A minibinder for a nucleoid-associated protein from Micromonosporaceae

Our target is GA0070215_12938, a nucleoid-associated protein from Micromonosporaceae, or possibly one domain of it. The site runs along its N-terminal helix, where hydrophobic and charged side chains mingle, and takes in residues near its C-terminus.

Here is the target sequence: MTPELQQLLDRAQAFEQSMRDAQDTLARSVVTGRSADGAVTMVVSGLGRLQAVRVDPDVFDRRDPEALQDAIAQAVRAAAASAGALAEQKLGPVEITLH

And here is our starting binder, 94 residues long: SVQAVLDTLDRIAKALKAFIKENAGQLAKLKYQKVELKPVIDDFEIAVKAAEKRGDDPKVIKRLKDLKKAYEDNHERFKEAIKKQAAKEAAAAQ

The predicted pose of the binder on its target:
Amino acid sequence: MTPELQQLLDRAQAFEQSMRDAQDTLARSVVTGRSADGAVTMVVSGLGRLQAVRVDPDVFDRRDPEALQDAIAQAVRAAAASAGALAEQKLGPVEITLH
Amino acid sequence: SVQAVLDTLDRIAKALKAFIKENAGQLAKLKYQKVELKPVIDDFEIAVKAAEKRGDDPKVIKRLKDLKKAYEDNHERFKEAIKKQAAKEAAAAQ
Repeated sequence: MTPELQQLLDRAQAFEQSMRDAQDTLARSVVTGRSADGAVTMVVSGLGRLQAVRVDPDVFDRRDPEALQDAIAQAVRAAAASAGALAEQKLGPVEITLH
Repeated sequence: SVQAVLDTLDRIAKALKAFIKENAGQLAKLKYQKVELKPVIDDFEIAVKAAEKRGDDPKVIKRLKDLKKAYEDNHERFKEAIKKQAAKEAAAAQ
């Protein structure tokens, strides 16, 4: 094995490992997004994958589908914002340069 | 063996392609992170030039060049995913 080929292999493997580590960190992280009234809570991973949805049972007594739709949209936006902030926090020491 | 190393580089190229596809939505957020794929591409160039200077097996040299191209394509996929996500976020802000 030549030194040049060994250096290439080492660097490619290190890059692959850093990508796997970042993905594993985000996949293990969980955040929530809640509507303003708390009626809907979305639980998402740091990668943005939906894990659970919780709806306050009292919401169904209100019989207001438009209010529920608004709460869902609010919870989705809140969850997306939280997942983005978590990704920035968890990857803060990791530098990614795109040229 | 040389072929085992080339097979490993090929597997990594395919894994990186899948990673980019799976994580397109998060790649814009990764713009605050260093992705050091450029040094891998530079090391490919060094390895190709050294193999040509030594007169290594032409099939090995061709495979190295094909693999270098695959990593260049992955580098461009990172860039395009960032641009696509940025455009999507700009549209949503209107």

Every structure and binding effect I describe is computed rather than measured. Each mutant is made from the best design so far, which I call the baseline, and is compared with it. Swaps are always in the binder.

We begin with Q33Y and A47Y, both in helix 2. Q33 rests against the target's V94, E95 and I96, and A47 against its E4. This mutant is predicted to bind more weakly than the baseline, so we keep the start. The pose shifts: Y33 meets the target's F15, S18 and M19, hydrogen bonding to the S18 backbone, while Y47 touches its E4 and L5. Fitting two large rings may disturb packing elsewhere, but we cannot separate their effects.

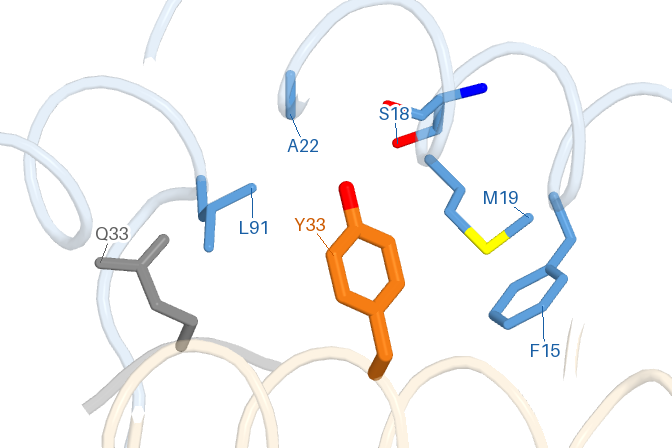
Q33Y near target F15, S18, M19, A22 and L91, with the old binder laid onto the new pose, the old side chain gray, the new one orange and target residues blue. Dashes in these pictures mark polar contacts in a single prediction; the description keeps to bonds found in a majority of the models.

Next is R54G, in helix 2, where the arginine touches the target's T2 and forms a salt bridge with its E4. Predicted binding is essentially unchanged, and the baseline stays. Glycine makes no lasting contact, which suggests that this salt bridge at the edge of the site contributes little.

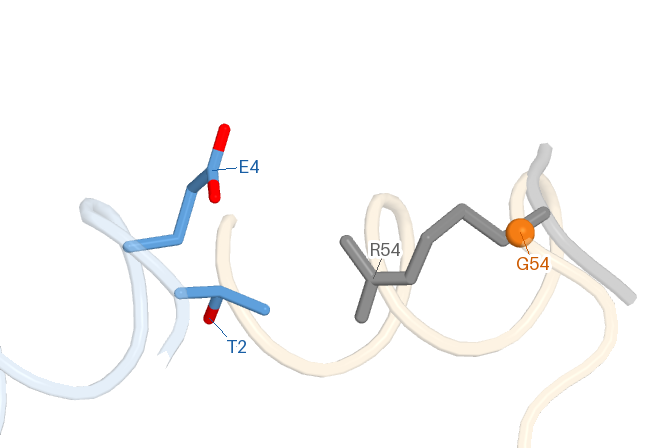
R54G beside target T2 and E4.

K34H replaces a helix 2 lysine that only grazes the target's V94. The modelled binder holds on about as tightly as the baseline, and we keep lysine. Histidine merely brushes the target's E95 and T97, apparently trading one marginal contact for another.

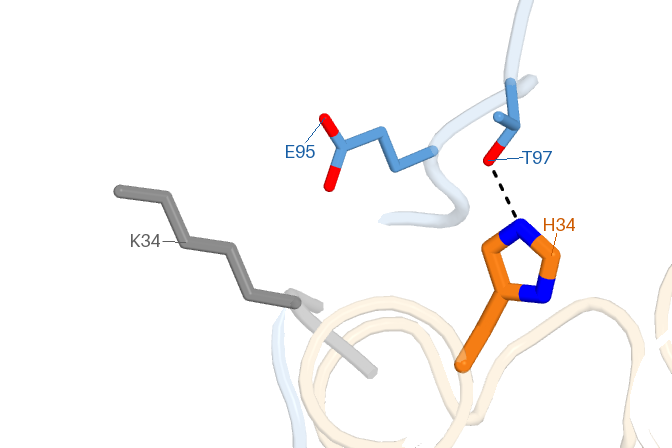
K34H near target E95 and T97, with the old binder overlaid on the new pose.

Now take L9A, in helix 1, where the binder's leucine sits against the target's L8 and L9. This mutant is predicted to associate far less readily, and we drop it. No reliable pose emerges, so I can only infer that alanine is too small to fill a hydrophobic space between the helices.

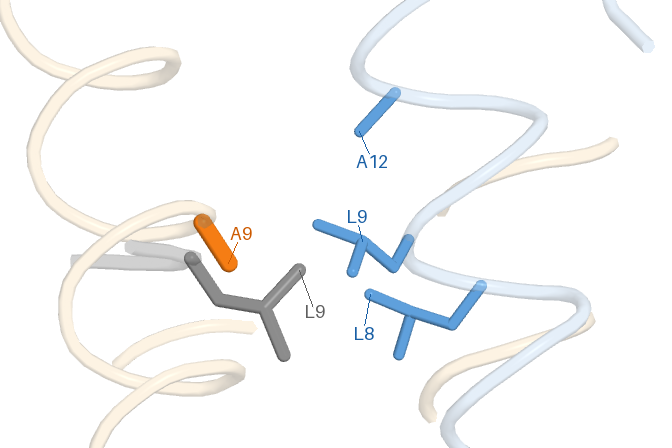
Binder swap L9A with target L8, L9 and A12.

V40Y and D43Q come together in helix 2. V40 touches the target's R11 and A12, while D43 lies against its L8 and R11 and forms a salt bridge with that arginine. With both introduced, computed binding declines sharply, and neither is kept. The binder cannot be placed with confidence. Crowding by tyrosine, loss of the negative charge, or both could be responsible.

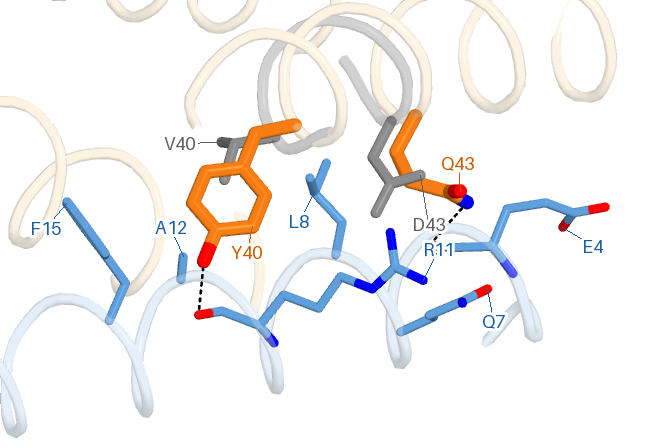
V40Y and D43Q with target E4, Q7, L8, R11, A12 and F15.

Consider N23R with V40M. N23, in helix 1, skims the target's Q23 and L47, and V40 sits on its R11 and A12. On this prediction, the pair would make binding weaker, so we leave it behind. Both new residues keep the same partners, but some packing is lost elsewhere, including that of binder D43 against target R11. The longer methionine might unsettle its neighbours, though the arginine could also be to blame.

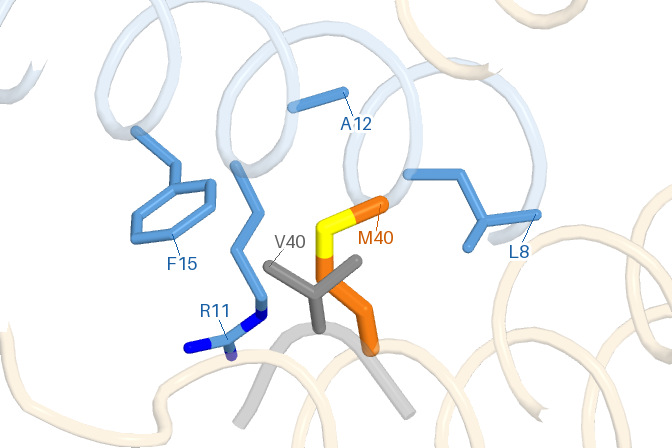
V40M among target L8, R11, A12 and F15.

In helix 3 we try Y71W, at a tyrosine that scarcely reaches the target's A12. This binder is expected to bind about as strongly as the baseline, which stays. The larger ring does settle against target A12, but that added contact seems too modest to matter.

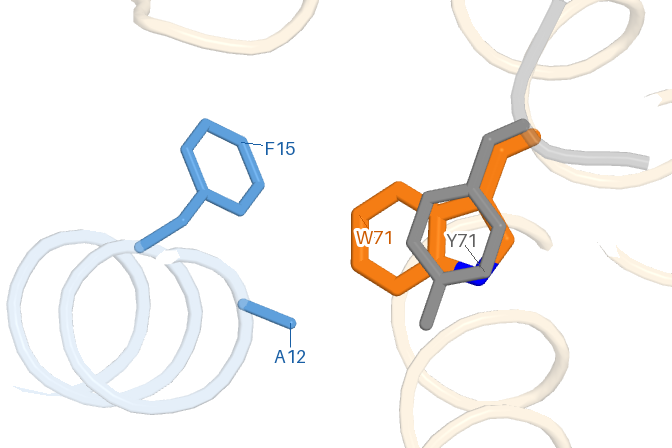
Y71W near target A12 and F15.

V35Y changes a helix 2 valine that leans on the target's F15. Modelled binding remains much the same, and we retain valine. Tyrosine finds no stable partner on the target, so the original contact is probably dispensable.

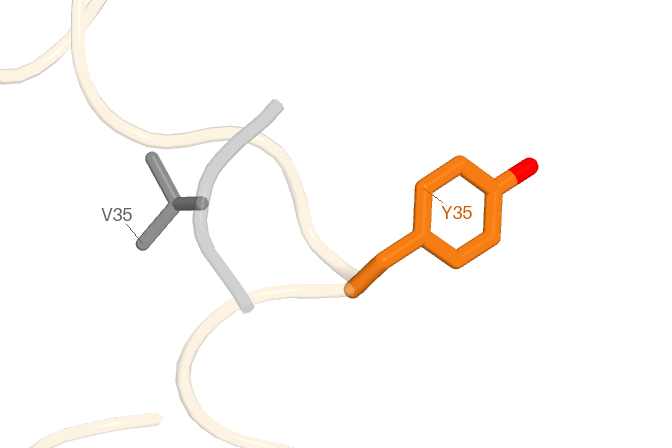
V35Y, with the old binder laid onto the new pose and no target residue close enough to draw.

With L9F we return to the binder leucine that meets the target's L8 and L9. The predicted hold is far looser than the baseline's, and leucine stays. There is no trustworthy pose to inspect. Since both a smaller and a larger hydrophobic residue fare badly, this position probably depends on a close fit of shape.

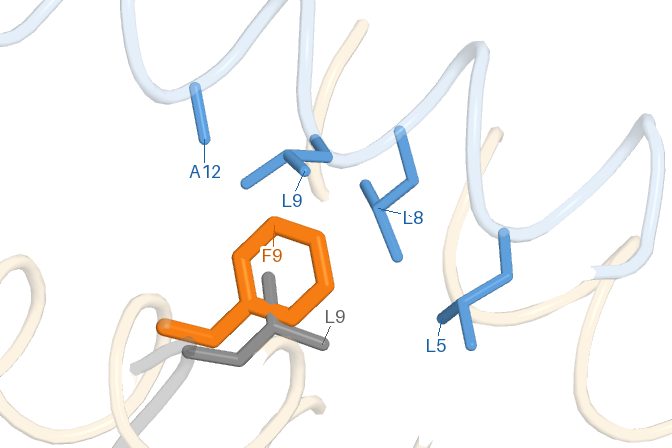
Binder swap L9F with target L5, L8, L9 and A12.

K79R alters a helix 3 lysine that hydrogen bonds to the backbone of the target's H99. The mutant is computed to associate about as readily as the baseline and is not carried forward. Arginine has no persistent target contact. Either the hydrogen bond is worth little, or gains elsewhere, such as binder Y32 against target L91, offset its loss.

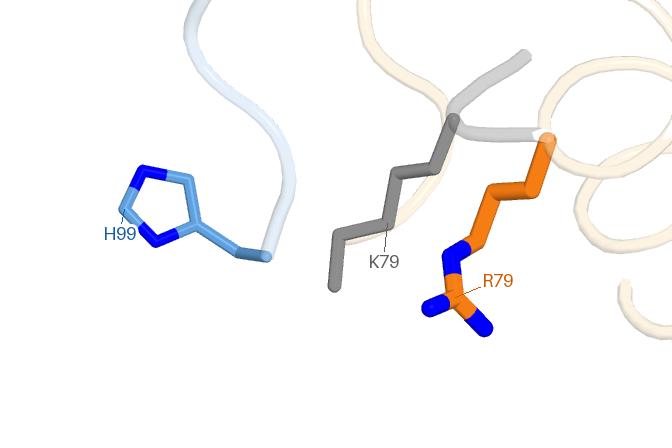
K79R beside target H99.

Now K34Y, at the helix 2 lysine that grazes the target's V94. When it is introduced, predicted binding improves, and this becomes our baseline. Tyrosine lies against I96 and L98 in the target's tail. The pose also shifts, bringing binder A28, K29 and K31 against target A87, L91 and V94, respectively. A broad aromatic ring plausibly covers the hydrophobic tail better than lysine or the smaller, more polar histidine, although the repositioning may contribute too.

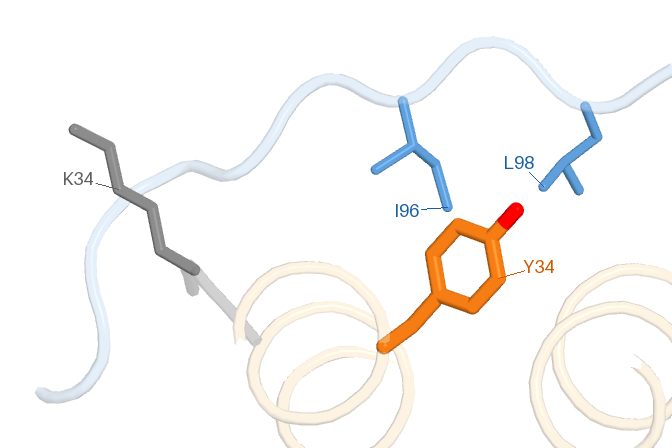
K34Y with target I96 and L98, the old binder superimposed on the new pose.

Next comes Q33A. In the shifted pose, this helix 2 glutamine touches the target's F15 and M19. By the prediction, the swap would make little difference, so glutamine remains. Alanine still reaches target M19, and binder Y32 now joins it there, while Y34 loses target L98. Glutamine's amide apparently adds little on this hydrophobic patch.

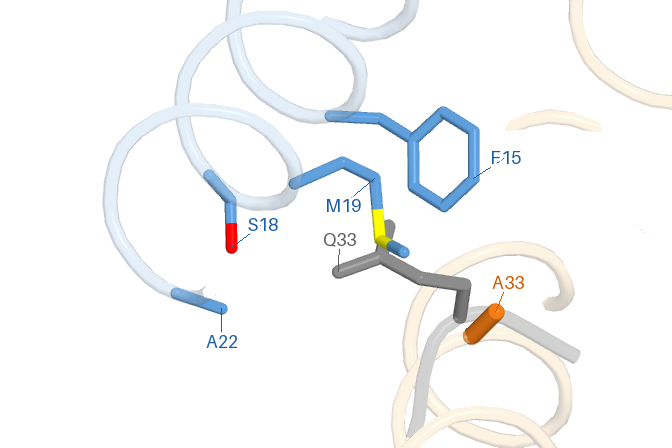
Q33A facing target F15, S18, M19 and A22.

K79E reverses the charge of the helix 3 lysine, which now rests on the target's L98. The mutant is predicted to bind about as strongly as the baseline, and we keep lysine. Glutamate preserves that packing and hydrogen bonds to the backbone of target H99. Together with the arginine result, this suggests that charge matters little here.

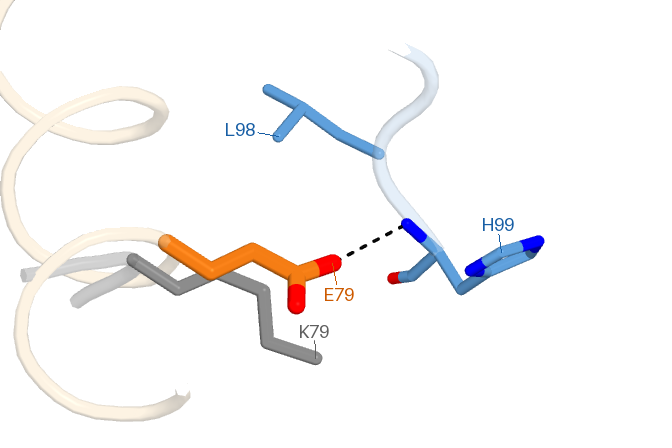
K79E beside target L98 and H99.

Now we pair L16I in helix 1 with Q33F in helix 2. L16 touches the target's F15, and Q33 its F15 and M19. Computed binding improves, and both swaps join K34Y in the baseline. I16 contacts target F15 and M19, while F33 spreads across target F15, S18, M19 and A22. Fuller burial of this largely nonpolar surface is a likely reason, but neither swap can claim the credit alone. The earlier tyrosine at position 33 came with a different partner swap and baseline, so it is no clean comparison.

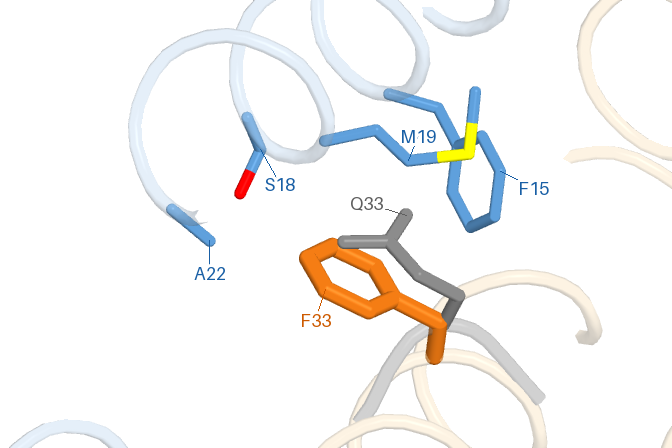
Q33F with target F15, S18, M19 and A22.

F19L and Y32A change two aromatic residues. F19, in helix 1, lies on the target's M19 and Q23, and Y32, in helix 2, on its L91 and V94. Afterwards the modelled binder holds on more loosely, so both rings stay. Leucine keeps only target M19, and alanine hardly reaches the tyrosine's former partners. New hydrogen bonds appear elsewhere but seem not to repay the lost packing. We cannot tell which swap costs more.

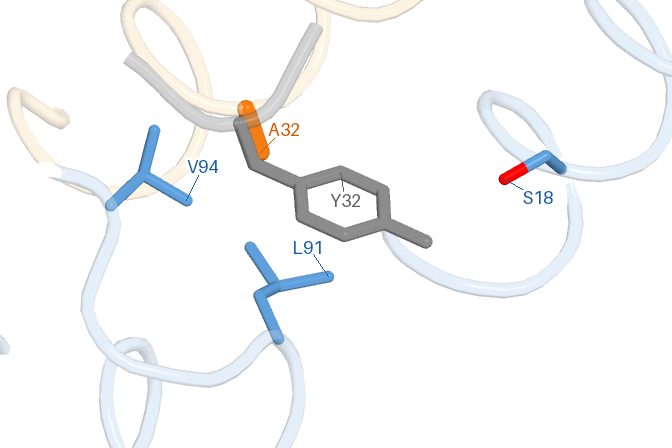
Y32A near target S18, L91 and V94.

R11H takes us to the binder's own R11, in helix 1, which forms a salt bridge with the target's E16 but also sits near its positively charged R20. This mutant is expected to associate about as readily as the baseline, and arginine stays. Histidine makes no sustained contact. Losing an attraction and a repulsion together may roughly cancel out.

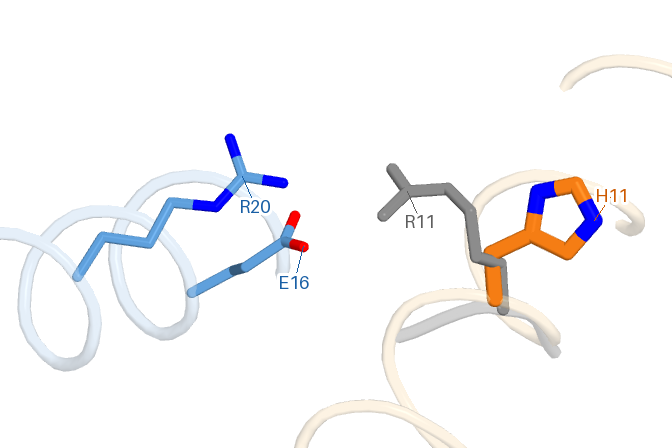
Binder swap R11H near target E16 and R20.

Q26S lies in the loop between helices 1 and 2, where glutamine just brushes the target's L47. With serine in place, predicted binding improves, and we carry it into the baseline. Serine has no consistent contact with the target, so the contacts do not explain this gain.

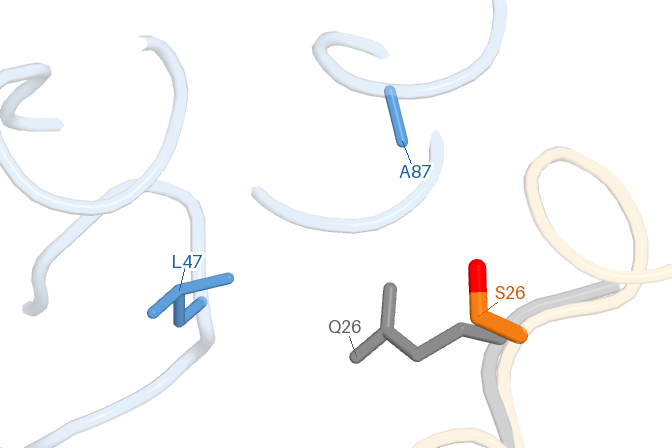
Q26S with target L47 and A87.

D43E lengthens the helix 2 aspartate that touches the target's L8 and pairs with its R11. On this prediction, binding would be much the same, and we keep aspartate. Glutamate retains those contacts, salt bridge included, and adds target Q7, while binder I46 loses target E4. Either acid appears able to serve the arginine.

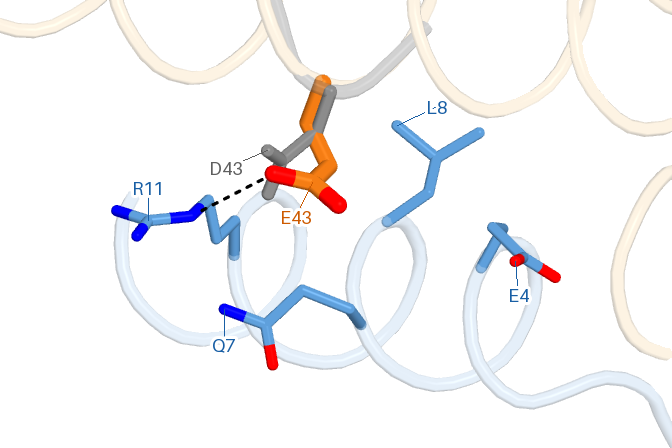
D43E among target E4, Q7, L8 and R11.

The best design overall therefore carries L16I, Q26S, Q33F and K34Y. It is predicted to bind far better than the start, with a confidently modelled interface.

Its sequence is: SVQAVLDTLDRIAKAIKAFIKENAGSLAKLKYFYVELKPVIDDFEIAVKAAEKRGDDPKVIKRLKDLKKAYEDNHERFKEAIKKQAAKEAAAAQ

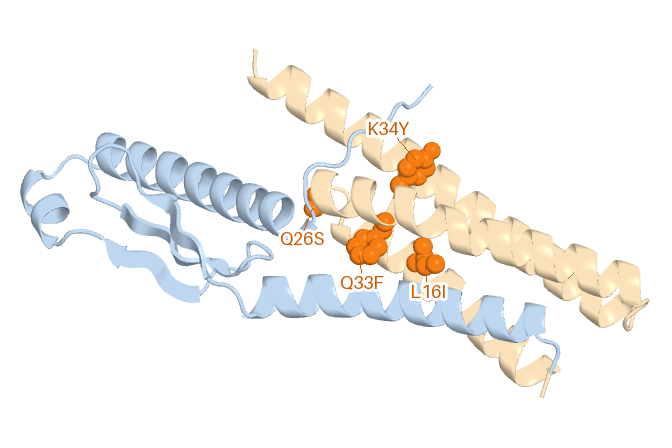
The whole final complex, with the target pale blue, the binder pale orange and the side chains that differ from the start as orange spheres.

So what does this target want from a binder? The predictions favor well-fitted hydrophobic packing. Keep leucine at binder position 9, against the target's L8. Cover the target's surface from F15 to Q23 with nonpolar side chains, here I16, F19 and F33. Toward its C-terminus, offer tyrosine at position 34 for target I96 and L98, and keep Y32 against target L91 and V94. Around the target's R11, the favored arrangement is a compact valine at 40 and an acid at 43. Serine is preferred to glutamine at loop position 26, for reasons that remain unclear.

The predictions argue most clearly against alanine or phenylalanine at binder position 9. On the evidence of paired swaps only, they also discourage enlarging 40, neutralizing 43, placing tyrosines at both 33 and 47, and removing the rings at 19 and 32. The charged residues at binder positions 11, 54 and 79 look more forgiving, so give priority to the shape and coverage of the hydrophobic contacts.